Reading a nanobody's interface with bacterial Hsp20

The surface this nanobody covers on Hsp20, a bacterial heat shock protein, combines strands with loops and mixes isoleucines and tyrosines with charged side chains. All structures and binding outcomes here are computed predictions, and none comes from an experiment.

Target sequence: MEDFDPANKIVLVHGIISDKIGKLIDYSEKMKRSISETSIPLMDIIDTGENLEIFAELPGVKLDDFNVLLYEEYLIIEGNKIADKPDCKVTFFRMERTFTPFRRIVRLPHEVDESDISAKLKDGVLIIKIKRK

Starting nanobody: QVQLAESGGGLVQAGGSLRLSCAASGRTDGIATMGWFRQAPGKERDFVAGITMSRGRKYYADSVKGRFTITRDNYKNTLYLQMDSLKPEDTAVYYCKGILIDPELETISEVWGQGTLVTVSS

Backbone model:
Amino acid sequence: MEDFDPANKIVLVHGIISDKIGKLIDYSEKMKRSISETSIPLMDIIDTGENLEIFAELPGVKLDDFNVLLYEEYLIIEGNKIADKPDCKVTFFRMERTFTPFRRIVRLPHEVDESDISAKLKDGVLIIKIKRK
Amino acid sequence: QVQLAESGGGLVQAGGSLRLSCAASGRTDGIATMGWFRQAPGKERDFVAGITMSRGRKYYADSVKGRFTITRDNYKNTLYLQMDSLKPEDTAVYYCKGILIDPELETISEVWGQGTLVTVSS
Repeated sequence: MEDFDPANKIVLVHGIISDKIGKLIDYSEKMKRSISETSIPLMDIIDTGENLEIFAELPGVKLDDFNVLLYEEYLIIEGNKIADKPDCKVTFFRMERTFTPFRRIVRLPHEVDESDISAKLKDGVLIIKIKRK
Repeated sequence: QVQLAESGGGLVQAGGSLRLSCAASGRTDGIATMGWFRQAPGKERDFVAGITMSRGRKYYADSVKGRFTITRDNYKNTLYLQMDSLKPEDTAVYYCKGILIDPELETISEVWGQGTLVTVSS
């Protein structure tokens, strides 16, 4: 599985006036309209000494369906898990999968070097490595 | 809930100085950034200055660089804007703004104060 370019998916957000901050605020309204009792994505944060490594479970989520943002000391993963529409007329017998907007906001335990970030999506797990300062 | 209250506005002659204060109260531990905006009559609300709570990084609009200084007092949860070398163009209602992050609710939101009027006479 090849890594993707962090600049294409991981967005650095600073200050108080960025258009990206406005989008973060607008997304909070979308989340308020979506009812979920489970915090998703489920994630682990590990300190390896040199890096913070983040593992986030995103099964069935495509690269174009989520964003990762670093805003100050916060890592934000947000997106919308969208069901594929069938090509033909179908009958539904069971529908248990969840296709809702999602967001997780976590405070990073250490300062990080924002210039040294790598990420990949492998087997439904987003793996982010950020070098510690 | 977070509430912002501005003070320090008033009438001043061109070339003078004023210091604005913004007191934050309530659940203030979630404030990620704070800043000042201003709105002159008939115009849109414009950014003036901002500061990040974690690292203290400061940002200024080009029109106020070198004349205005943003600072904060962490113990009092108070944001200040020192305005020097004031010009008639600085006449506006000045608003305090905060960006709030709540990791438990997964929300990012904003809060505004009520505003304080600054009038700079020629």

Numbering runs sequentially along each chain, without an antibody scheme. Mutations are always in the binder. Each variant is built on and compared with the reference, the best design so far, and its mutations are kept only if it becomes the new reference.

What does S54→R do in CDR2, where the serine hydrogen-bonds to target E73? Predicted affinity is essentially unchanged. Arginine rests against E73 but also nears the target's positive R107, so attraction and repulsion may cancel.

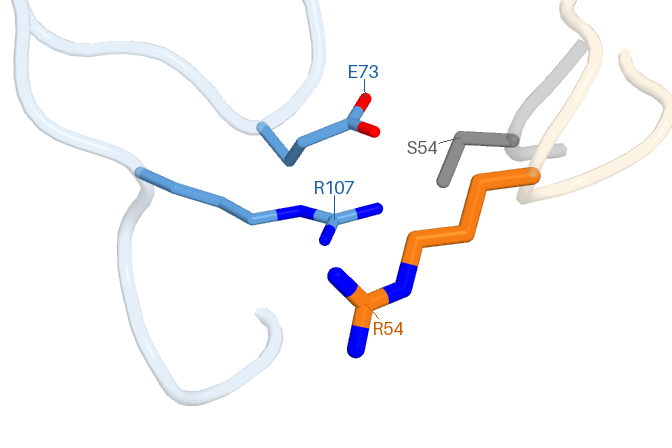
S54→R near target E73 and R107, with the old side chain gray, the new one orange and target residues blue. Dashes in these pictures mark polar contacts in a single prediction; the text counts only contacts that most of the models share.

How does E110→S fare in CDR3, where the glutamate lies against target I25? Predicted affinity falls. Serine only grazes I25, suggesting that a longer side chain is needed to cover it.

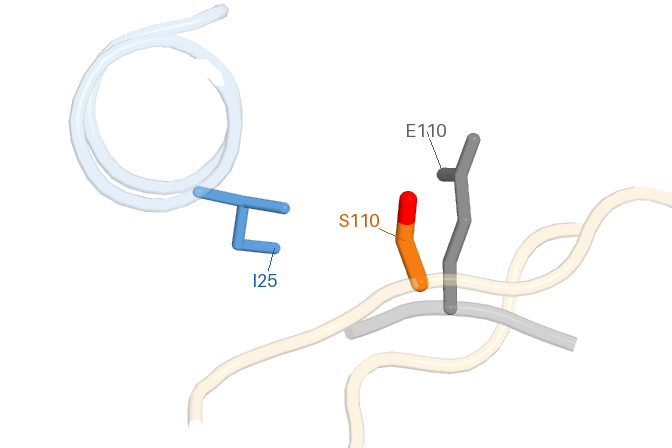
E110→S beside target I25.

What comes of R55→I, replacing a CDR2 arginine that forms a salt bridge with target E114 and sits near target K133? Predicted affinity holds steady. Isoleucine just brushes target E111, and relief from the like charge of K133 may offset the lost bridge.

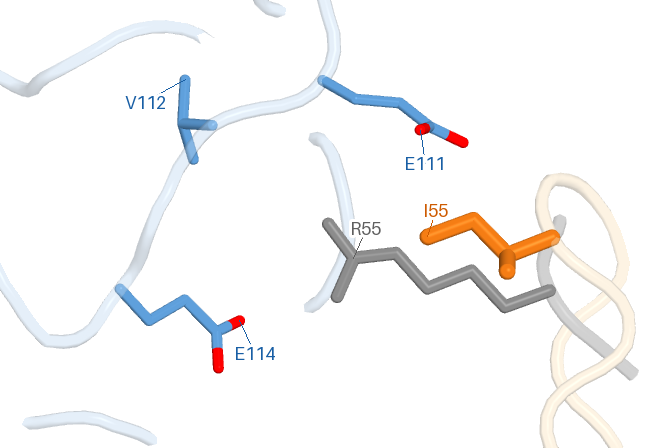
R55→I with target E111, V112 and E114.

What about T33→K in CDR1, where the threonine touches target I16 and hydrogen-bonds to target Y71? The predicted loss is large. No reliable pose emerges, perhaps because a long, positive side chain fits poorly here.

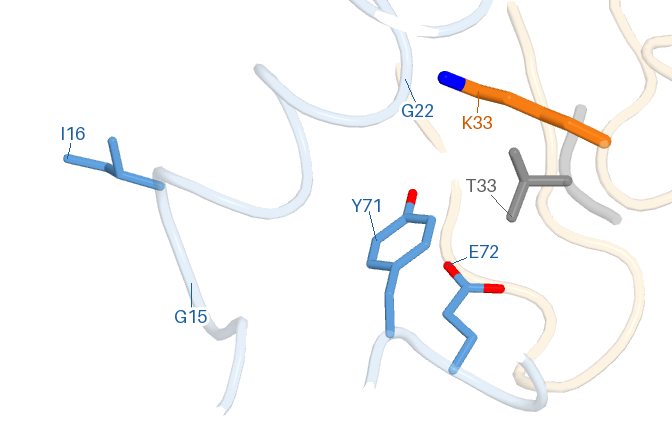
T33→K near target G15, I16, Y71 and E72.

How does I101→S turn out, at a CDR3 isoleucine nestled against target Y71, Y74 and I105? Predicted affinity falls sharply. The binder cannot be placed with confidence, and serine is probably too small and polar for this hydrophobic patch.

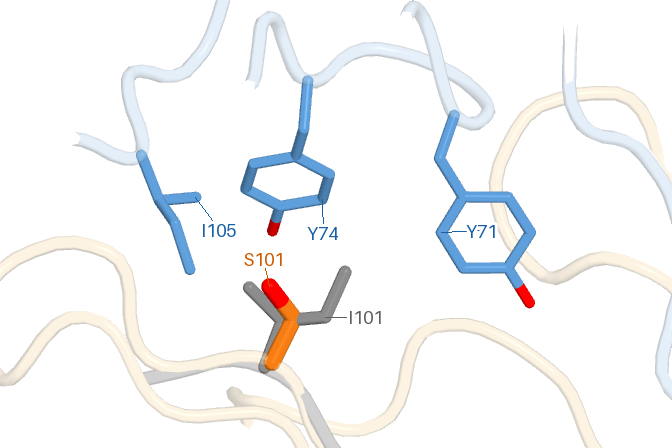
I101→S laid onto the reference pose, with target Y71, Y74 and I105.

What follows from S109→A, at a CDR3 serine that skims target I25? There is no clear predicted change. Alanine skims I25 too, and binder P103 picks up target Y74. The hydroxyl seems dispensable.

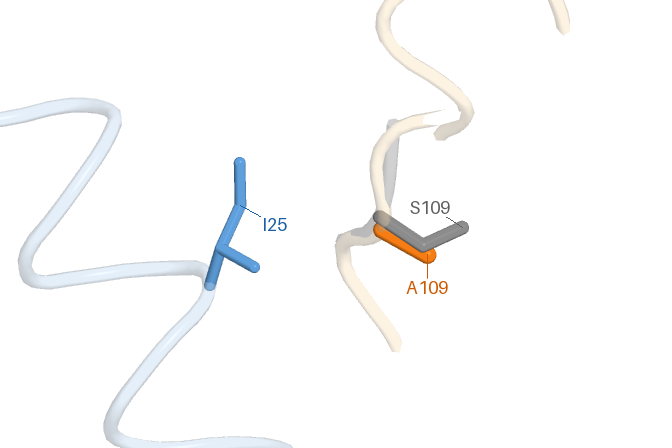
S109→A beside target I25.

What do G35→D, K97→P and I108→Q do together? G35 in CDR1 grazes target I16, and K97 in CDR3 lies against it. I108, also in CDR3, contacts target L24, R103 and I105, and its backbone bonds to target S28. The result is a large predicted loss, with no dependable pose. Burying a charge, constraining the backbone or giving up hydrophobic contact could each be responsible.

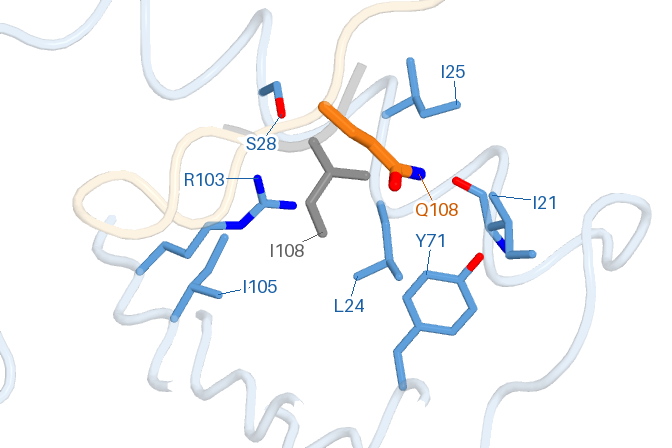
I108→Q laid onto the reference pose, with target L24, S28, R103 and I105.

How does T33→R fare, replacing the threonine that meets target I16 and Y71? Predicted affinity drops steeply. As with lysine, the placement is uncertain, suggesting trouble with length, positive charge or both.

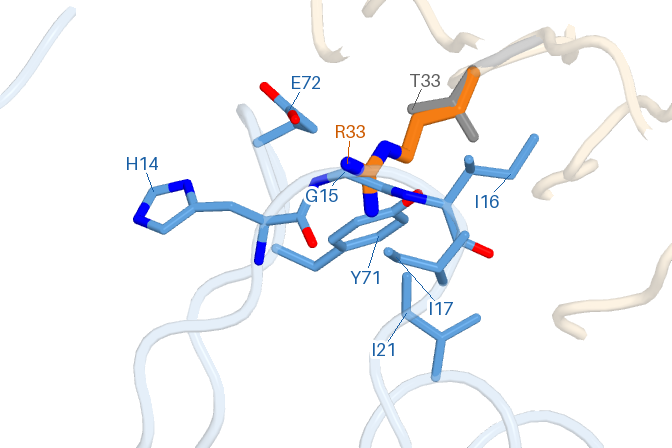
T33→R laid onto the reference pose, with target I16, Y71 and E72.

And what does T33→E do to that threonine's site between target I16 and Y71? Predicted affinity rises, and this variant becomes the reference. Glutamate keeps both contacts, reaches target G15 and hydrogen-bonds to the I16 backbone, while binder Y59 leaves G15. A carboxylate can accept a bond from a backbone NH, which lysine and arginine side chains cannot, and this likely explains the contrast.

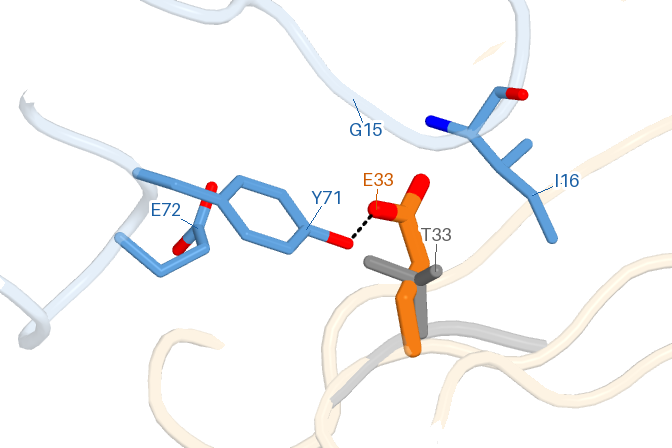
T33→E with target G15, I16, Y71 and E72.

What happens with E33→R, I108→L and S109→K combined? E33 bonds to target Y71 and the I16 backbone, I108 touches target L24, I76 and I105 and bonds to S28, and S109 grazes target I25. A large predicted loss follows, without a trustworthy pose. Arginine at 33 was damaging alone and may suffice here, so little can be said of the other two mutations.

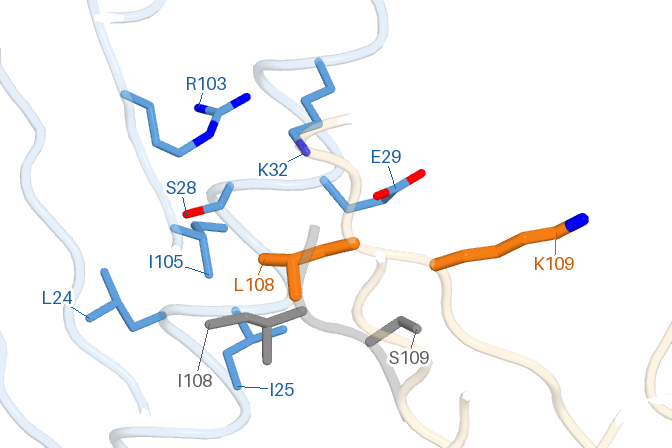
I108→L and S109→K near target L24, I25, S28 and I105.

What is the effect of S54→A, now that the serine only brushes target E73? Predicted affinity stays level. Alanine makes the same faint contact, and with arginine also tolerated, this side chain appears to matter little.

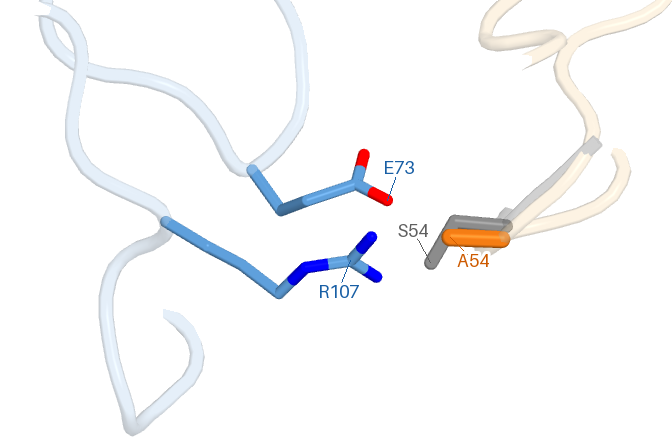
S54→A near target E73 and R107.

How does R55→Y compare with the arginine and its salt bridge to target E114? The two are about even in predicted affinity. Tyrosine lies against target E72 and E111, with a backbone bond to E72. Elsewhere, binder E33 and F37 gain target I17, while F47 and K97 lose target I16 and I99 loses target I21. Again the bridge looks replaceable.

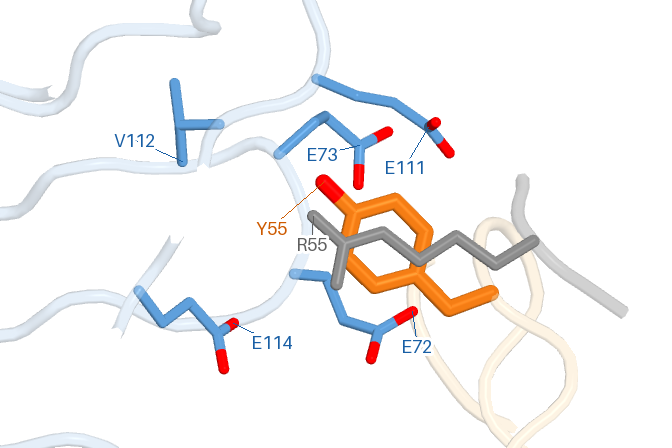
R55→Y with target E72, E111 and E114.

What does T107→I bring to CDR3, where the threonine lightly touches target S28, K32, R103 and I105? It brings neither a predicted gain nor a loss. Isoleucine only skims R103 and I105, probably too loosely for its hydrophobic bulk to count, and contacts gained in CDR2 accompany others lost in CDR3.

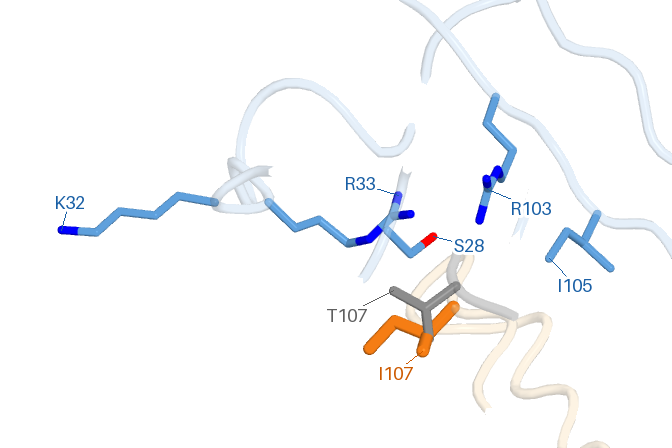
T107→I near target S28, K32, R103 and I105.

What about E106→S? This CDR3 glutamate touches target I40, R103 and R104, forms a salt bridge with R104, and hydrogen-bonds to R103 and the I105 backbone. The variant shows a predicted gain and becomes the reference. Serine keeps I40, bonds to the R103 backbone and gives up the bridge. The pose shifts, with binder E33 now also bonding to the target's I17 backbone. Similar changes around I17 brought no gain with R55→Y, so the contacts do not fully explain this one.

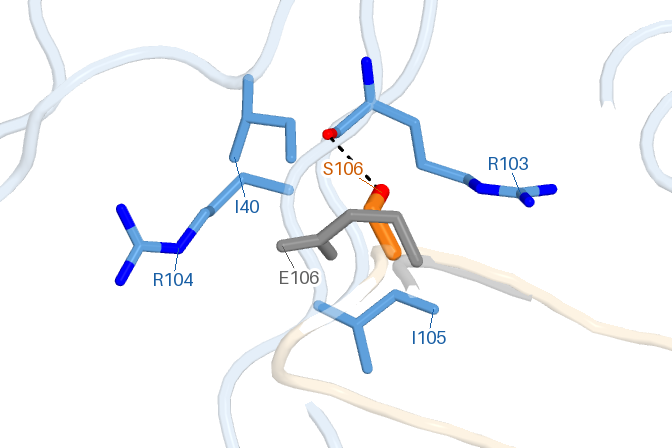
E106→S with target I40, R103, R104 and I105.

How do M53→L, Y59→F and S106→Q fare as a set? In CDR2, M53 has no stable partner, while Y59 covers target H14 and G15 and bonds to the H14 backbone. S106 touches target I40 and bonds to R103. Predicted affinity rises, making this the new reference. L53 grazes target E72, F59 still covers H14 and G15, and Q106 adds contact with target R104 and a bond to the I105 backbone. Binder E110 gains target Y27, while I101 and P103 lose I105. Glutamine's reach without a charge may help, but no mutation can be credited alone.

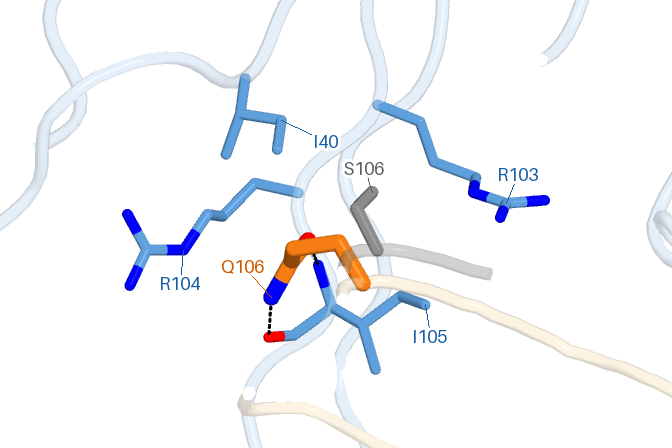
S106→Q with target I40, R103, R104 and I105.

What does I108→P do, where the isoleucine sits among target L24, I25, R103 and I105 and its backbone bonds to target D26? Predicted affinity falls a long way. Proline touches only target I25 and S28, and binder K97 and E110 lose contacts too. Lacking a backbone NH and isoleucine's reach, it probably can neither pair with D26 nor fill the site.

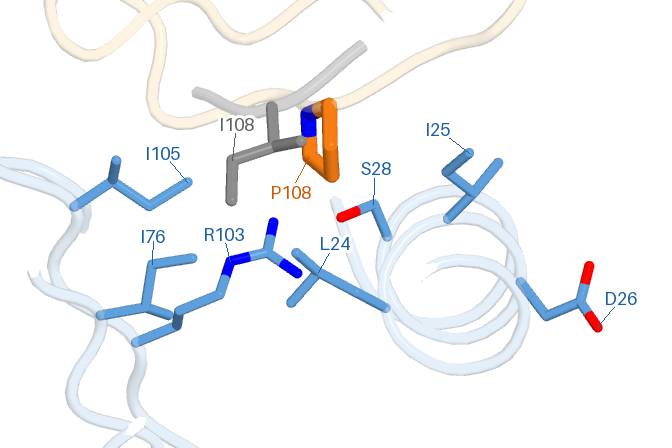
I108→P with target L24, I25, D26, S28, R103 and I105.

What results from T52→P, G56→E and T107→D together? In CDR2, T52 hydrogen-bonds to target E72 and G56 grazes it, while T107 skims target D26, R103 and I105. The predicted loss is large. P52 touches E72 without the bond, E56 finds no lasting partner, and binder S54 and R55 lose their backbone bonds to E72. D107 gains a salt bridge with target K32. A distorted CDR2 is a plausible cause, though the effects cannot be separated.

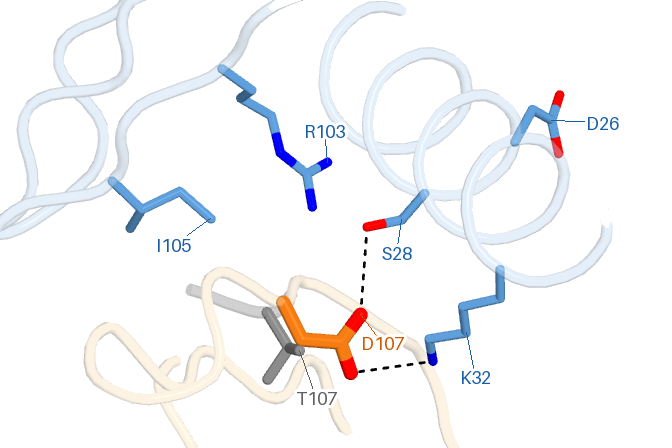
T107→D near target D26, K32, R103 and I105.

The best design overall carries T33→E, M53→L, Y59→F and E106→Q, the last by way of serine. Its interface is confidently modelled, and its predicted affinity is far above the start's.

Final nanobody: QVQLAESGGGLVQAGGSLRLSCAASGRTDGIAEMGWFRQAPGKERDFVAGITLSRGRKFYADSVKGRFTITRDNYKNTLYLQMDSLKPEDTAVYYCKGILIDPELQTISEVWGQGTLVTVSS

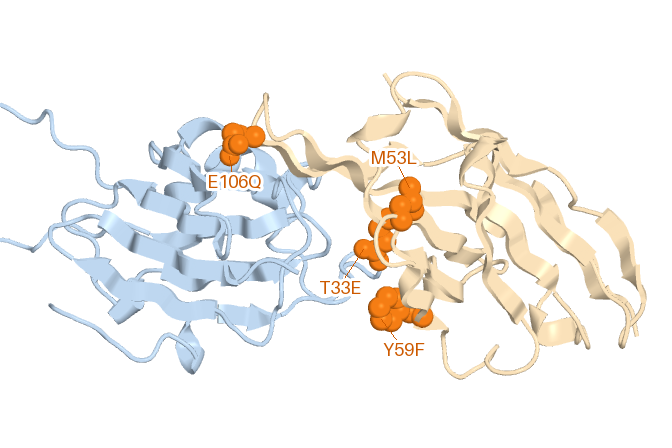
The final complex, with the target pale blue, the binder pale orange and the mutated side chains as orange spheres.

What does this target want from a binder? The predictions favor glutamate at binder position 33, accepting hydrogen bonds from target Y71 and the backbone of I16 and I17. They favor isoleucine at 101 against the target's tyrosines, isoleucine at 108 with its backbone paired to target D26, and a side chain at 110 long enough to cover target I25. At 106 they favor an uncharged polar residue that bonds to the target backbone. Binder F37, F47 and I99 add hydrophobic contact around target I17, and CDR2 holds target E72, though these roles are not tested in isolation.

Positions 54, 55, 107 and 109 accept the single mutations tried, and the salt bridges from 55 and 106 appear dispensable. The predictions disfavor lysine or arginine at 33, serine at 101 or 110, proline at 108, and combinations that loosen CDR2's hold on target E72.